Substitutions in a minibinder against a Lutibacter DUF1735 protein

The starting design is a 74-residue minibinder that lays one strand alongside a strand of its target, a DUF1735 domain-containing protein from Lutibacter, and rests a helix on the neighbouring surface. The structures and binding effects described here may look plausible, but all are computed, not measured.

Target sequence: MKPLKLSTIILLLITTFSCTKNVDFDQVDAVEITPSYLITLVYFELYAPDFLDSVNTEVPLQLDIVKAPLKDVPQKHLEKVEFTIQTTNVFNRNFNAQIVFFDVNQNPIYELDPIVIPANSNELITIIEIPTEDLHYIFETEFFAFFLELRPSDDGSVILPGDDSYVEFKSSVELFLRYKTI

Starting binder: GRATLRFENISRDLFDDILHALFDARQEEDAVFRGFIQPLSPDGSRLDLRINFDDAEVADRFEREFGGTLLSRN

Computed backbone of the complex, before any changes:
Amino acid sequence: MKPLKLSTIILLLITTFSCTKNVDFDQVDAVEITPSYLITLVYFELYAPDFLDSVNTEVPLQLDIVKAPLKDVPQKHLEKVEFTIQTTNVFNRNFNAQIVFFDVNQNPIYELDPIVIPANSNELITIIEIPTEDLHYIFETEFFAFFLELRPSDDGSVILPGDDSYVEFKSSVELFLRYKTI
Amino acid sequence: GRATLRFENISRDLFDDILHALFDARQEEDAVFRGFIQPLSPDGSRLDLRINFDDAEVADRFEREFGGTLLSRN
Repeated sequence: MKPLKLSTIILLLITTFSCTKNVDFDQVDAVEITPSYLITLVYFELYAPDFLDSVNTEVPLQLDIVKAPLKDVPQKHLEKVEFTIQTTNVFNRNFNAQIVFFDVNQNPIYELDPIVIPANSNELITIIEIPTEDLHYIFETEFFAFFLELRPSDDGSVILPGDDSYVEFKSSVELFLRYKTI
Repeated sequence: GRATLRFENISRDLFDDILHALFDARQEEDAVFRGFIQPLSPDGSRLDLRINFDDAEVADRFEREFGGTLLSRN
């Protein structure tokens, strides 16, 4: 029966102690979790007849109203809000879009920066960040109203009923949250 | 069935009443619609309004309350 060497036992003890000092449980308390949530808002696709009345005169302004899908947003953890607008415009005409926030009493309370939809644009992405001082409007919002304006033509041309051009509007909001772990 | 309701040369006050009812319909029953607005005066005091409703029964209710001309029903 061979005796165990004292140096072998000491080496085993040293290797077991070195593994336990790389973890500091107090540093876990400083970890921040930054989830984000993407919420679809409005989608529409409009063709030449949609911009014309019964005698083929242009109708310049359209309105859509959607419920804001923002109930249950945790106010104290909301760090950033971004609206993402993606547009395709096959018309040889410019459009402007406006998104207005309405409260539960149907009063307008906030308005995004105007969204330019240039003639002959494809999959144009517009990103609008809500300034930090304005984030409180997110919690007061019950509705979004979407206004679409057909801008006057640069050359005096008009939309014809046989025009197969279209405008497509996609929108979403991304909510960026921050949580501290205890 | 879909339906279209048209208002011609309406006042801003009537437009505002219709707009509030559109907000209510969206909130209470998820009504689907799109409005089409033609200002007739520079100050917006007179306008034409056309509303496309996805549900003809909602359009009928708006016609009974606010008037207008029901153009189509599918």

In the binder's second strand, Gly35 and Ile37 form backbone hydrogen bonds with target Leu63 and Leu61. From its first helix, Phe23 reaches a largely hydrophobic target patch made of Ile65, Phe102, Gln106 and Phe143. Each trial is compared with the parent sequence, the highest-ranked design so far, and its substitutions carry forward only if it ranks higher.

Trial 1 combines R26Y and R34H. Binder Arg26 lies against target Ile65 and hydrogen-bonds to its backbone, while Arg34 touches target Phe44 and forms a salt bridge with Asp64. The result is a large predicted loss, with no reliable placement of the binder. Both rings probably lack arginine's charge and flexible reach, though either substitution could be responsible.

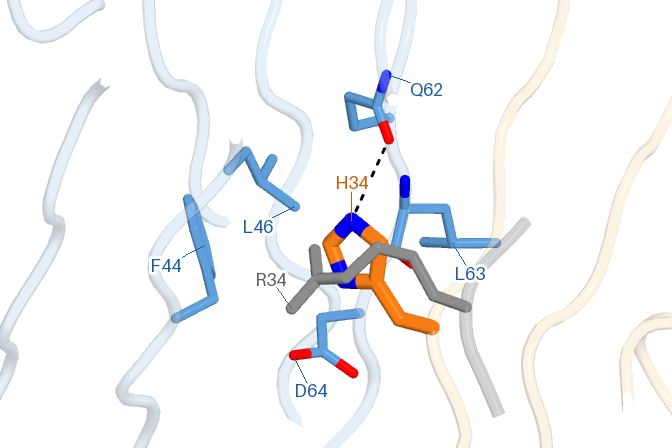
R34H near target Phe44 and Asp64, with the old side chain gray, the new one orange and target residues blue. Throughout, dashed lines are the polar contacts of just the one model drawn; the text follows the consensus of the predictions, so the two can differ.

Trial 2 makes G35R and Q38I, at the glycine paired with target Leu63 and a glutamine resting on target Pro60. Predicted affinity falls sharply, and no convincing complex emerges. A charge beside the nonpolar target leucine may be costly, but its effect is not isolated.

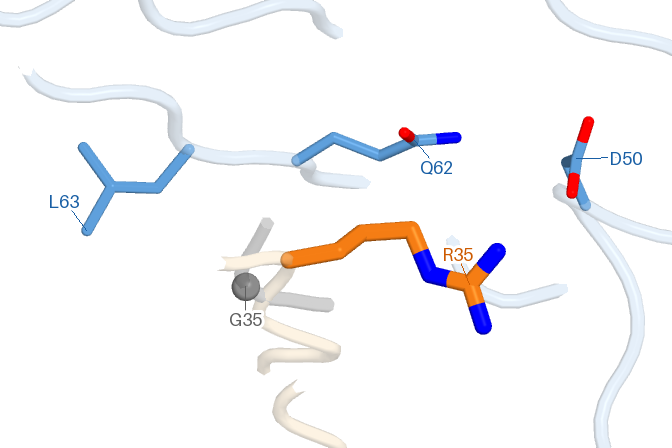
G35R, overlaid on the parent's pose, near target Asp50, Gln62 and Leu63.

Trial 3 changes the helix with H20K and Q27Y. Binder His20 hydrogen-bonds to target Gln106, and Gln27 bonds to target Glu142 while touching Phe143. The variant ranks far lower and its position is uncertain. Lost hydrogen bonds or tyrosine's bulk could explain this.

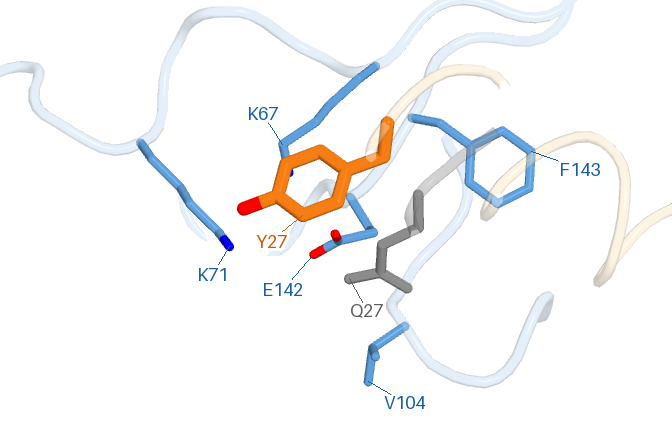
Q27Y near target Lys67, Glu142 and Phe143.

Trial 4 pairs L19I with Q38R. Binder Leu19 only grazes target Leu63 and Ile65, and Gln38 rests on target Pro60. This brings a large predicted gain, and both substitutions enter the parent sequence. Binder Arg38 forms a salt bridge with target Asp53, hydrogen-bonds to the Glu58 backbone and lies along Val59 and Pro60. Its nonpolar stem and charged tip seem well matched to this acidic loop. Binder Ile19 stays peripheral, although its share of the gain cannot be separated.

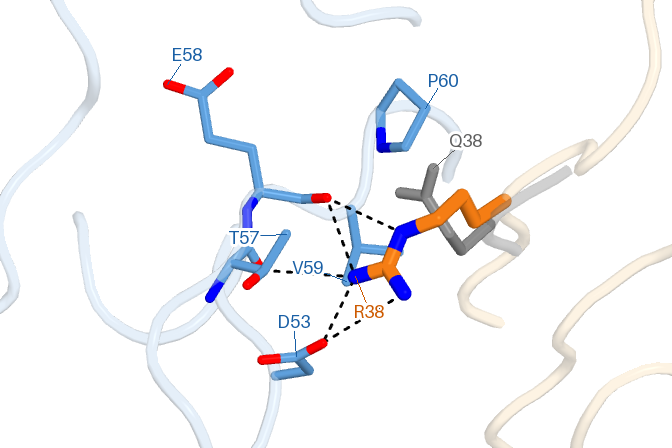
Q38R beside target Asp53, Glu58, Val59 and Pro60.

Trial 5 is L22V, at a residue that just brushes target Ile65. Predicted affinity falls steeply. Valine keeps that faint contact, but the salt bridge from binder Asp30 to target Lys67 disappears. The local contacts do not explain so large an effect; perhaps leucine supports the binder's own packing.

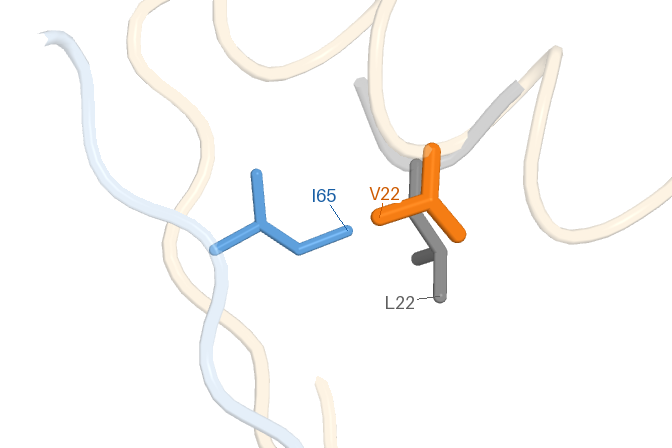
L22V near target Ile65.

Trial 6 combines F23M, on the hydrophobic patch, with R38F, at the acidic loop. The design ranks far lower. Binder Met23 reaches the same target residues as phenylalanine, while Phe38 keeps target Val59 and Pro60 but loses the bonds to Asp53 and Glu58. Those missing bonds are a plausible cause, though methionine may also fit less well.

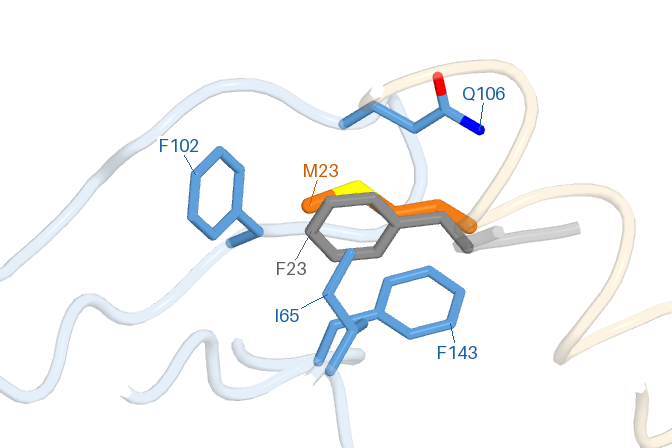
F23M among target Ile65, Phe102, Gln106 and Phe143.

Trial 7 alters the same patch contact alone, with F23E. A large predicted loss follows, and the binder has no dependable placement. Glutamate would probably have to shed water against a surface that offers its charge little in return.

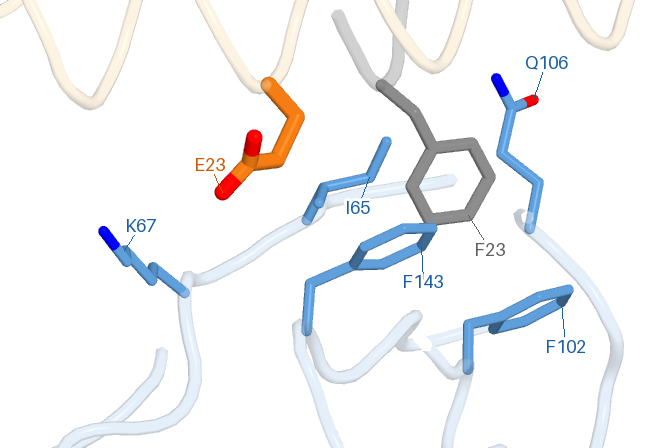
F23E near target Ile65, Lys67, Phe102 and Phe143.

Trial 8 makes F36H and I37F. Binder Phe36 touches target Gln62, and Ile37 now contacts target Leu61 and Leu63. Predicted affinity falls. Histidine adds hydrogen bonds to target Gln62 and the Asp50 backbone, and the new phenylalanine trades target Leu63 for Phe147. However, binder Arg34 loses its contact with target Phe44 and its bridge to Asp64, which may outweigh the additions.

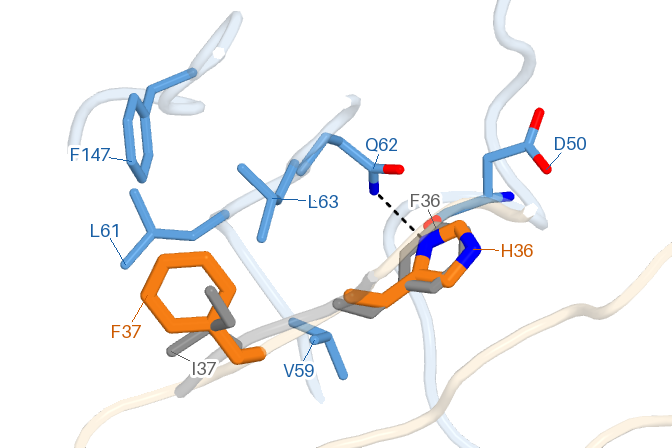
F36H and I37F with target Asp50, Leu61, Gln62 and Phe147.

Trial 9 puts F23L at the hydrophobic patch. It ranks lower. Leucine keeps target Ile65 and Gln106 but misses Phe102 and Phe143, suggesting that a ring's reach matters as well as its nonpolar character.

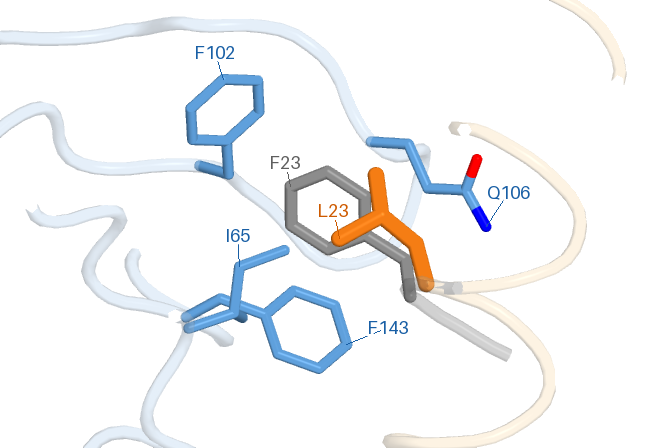
F23L with target Ile65, Phe102, Gln106 and Phe143.

Trial 10 is I37Y, replacing the isoleucine against target Leu61 and Leu63. Predicted affinity rises, and tyrosine joins the parent sequence. It keeps the backbone pairing and touches target Leu61 and Gln62. Nearby, binder Pro39 meets target Leu61, binder Arg34 bonds to target Gln62, and binder Arg50 bonds to the backbone of target Asp50. The benefit may come from a better-seated strand, since the hydroxyl shows no bond to the target.

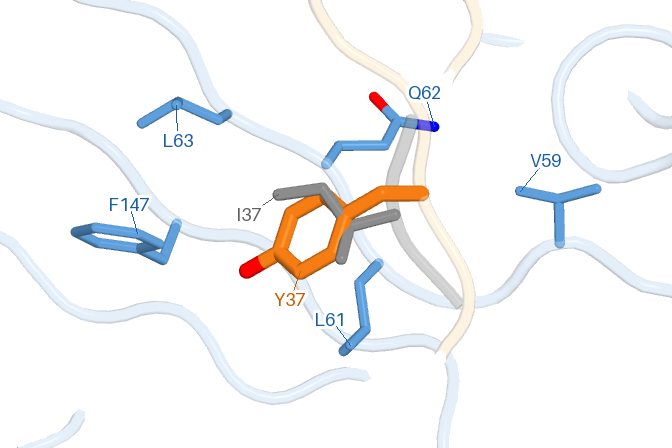
I37Y beside target Leu61, Gln62 and Leu63.

Trial 11 combines Q27Y and R34A. Binder Gln27 touches target Phe143, while Arg34 engages target Phe44, Gln62 and Asp64. The predicted loss is large, leaving no well-defined complex. Alanine cannot keep the salt bridge, but Q27Y also featured in trial 3, so both remain suspects.

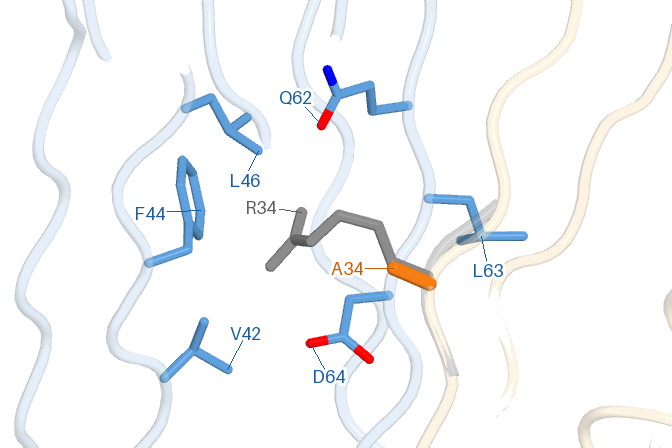
R34A, overlaid on the parent's pose, near target Phe44, Gln62 and Asp64.

Trial 12 makes Y37P and R46P. Binder Tyr37 pairs with target Leu61, whereas Arg46, in the binder's third strand, has no lasting target contact. The variant ranks far lower and cannot be placed reliably. Proline lacks the backbone hydrogen used in strand pairing, so it may disrupt the interface, the fold or both.

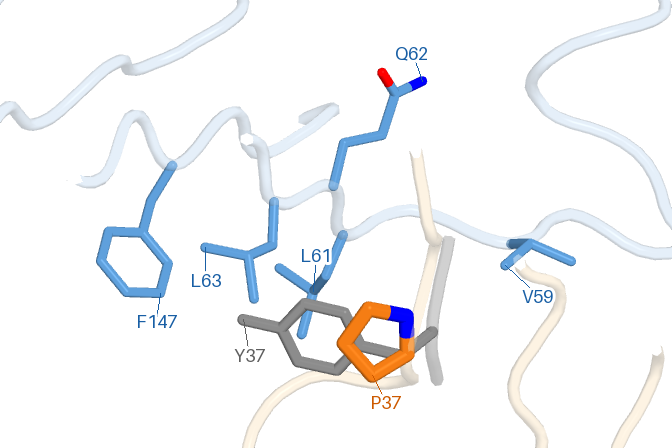
Y37P, overlaid on the parent's pose, near target Leu61, Gln62 and Leu63.

Trial 13 pairs Q27K, against target Phe143, with G35I, at the backbone link to target Leu63. There is a predicted gain, and both pass into the parent sequence. Lysine keeps the contact with target Phe143, while isoleucine preserves the backbone bond and adds side-chain contact with target Leu63. Filling the space left by glycine is an appealing explanation, but neither substitution is tested alone.

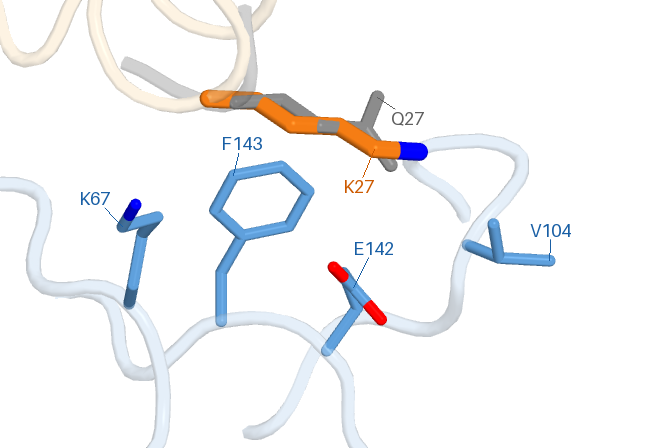
Q27K near target Lys67, Val104, Glu142 and Phe143.

Trial 14 makes K27V and R50L. Binder Lys27 lies on target Phe143, and binder Arg50 hydrogen-bonds to the target backbone at Asp50 and Leu52. Predicted affinity falls. Valine merely grazes target Lys67, and leucine exchanges the hydrogen bonds for contact with target Asp53 and Val59. Binder Arg34 also loses its salt bridge. Both new side chains may be too short for their sites.

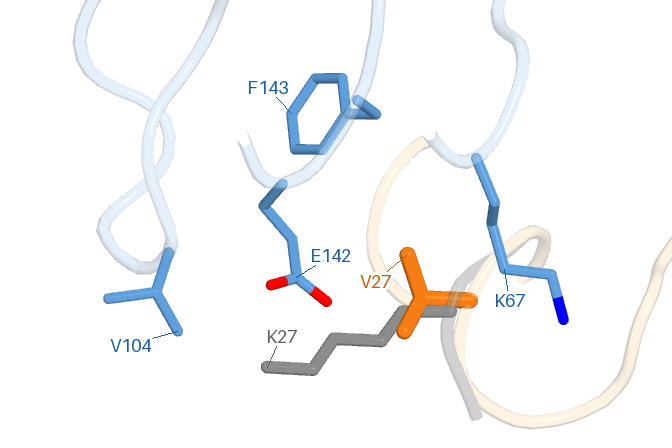
K27V near target Lys67, Glu142 and Phe143.

Trial 15 is Y37K, at the ring lying on target Leu61. It ranks far lower, with no trustworthy binding arrangement. Lysine could still pair through its backbone, so the likelier problem is a charge among nonpolar neighbours.

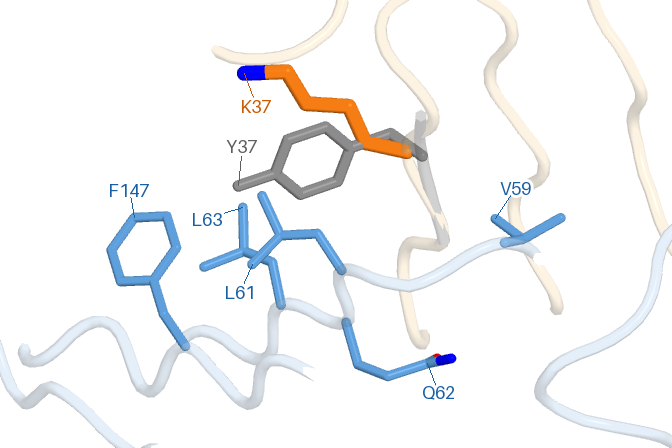
Y37K among target Val59, Leu61, Leu63 and Phe147.

Trial 16 is R6N, at a first-strand residue that hydrogen-bonds to target Ser54. Predicted affinity is essentially unchanged, and the parent sequence stays. Asparagine makes no persistent target contact, which suggests the original bond contributes little.

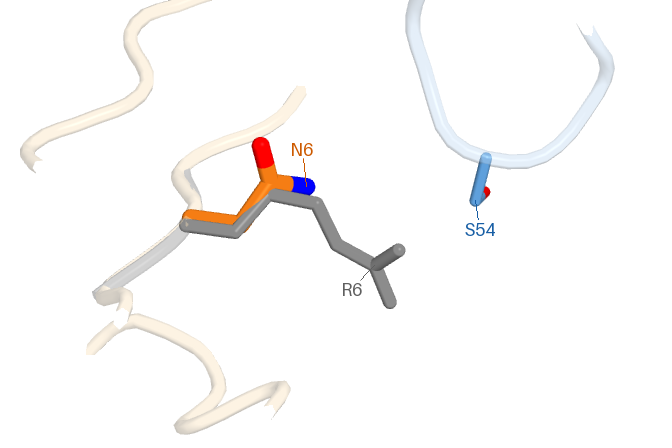
R6N near target Ser54.

Trial 17 is D30I, at the loop residue that forms a salt bridge with target Lys67. The variant ranks about level and is not kept. Isoleucine finds no steady partner, but binder Glu29 takes over the bridge, probably compensating.

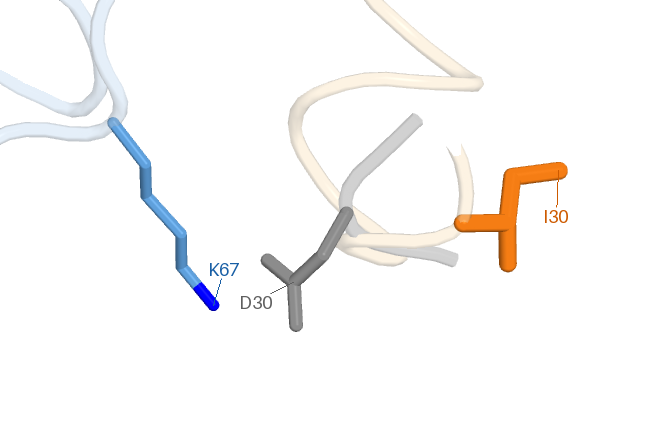
D30I near target Lys67.

The best design overall comes from trial 13. It carries L19I, Q27K, G35I, I37Y and Q38R, ranks far higher than the start and has a confidently predicted interface.

Final binder: GRATLRFENISRDLFDDIIHALFDARKEEDAVFRIFYRPLSPDGSRLDLRINFDDAEVADRFEREFGGTLLSRN

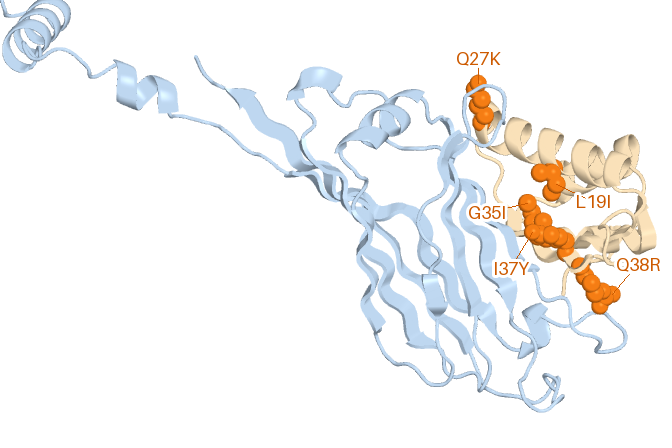
The final complex, with the target pale blue, the binder pale orange and side chains that differ from the start as orange spheres.

Against this target, the predictions favor a binder strand paired with target Leu61 and Leu63, with tyrosine at binder position 37 and, less certainly, isoleucine at 35. On the helix they favor phenylalanine at 23, reaching target Phe102 and Phe143. Long, positively charged side chains suit the surroundings, although this evidence comes from paired substitutions: binder Arg38 at target Asp53, Arg34 at target Asp64, Lys27 over target Phe143, and Arg26 and Arg50 against the target backbone. Binder positions 6 and 30 appear more forgiving. The predictions argue against charge at 23 or 37, proline in the strands, and shortening binder Leu22, even though it hardly meets the target.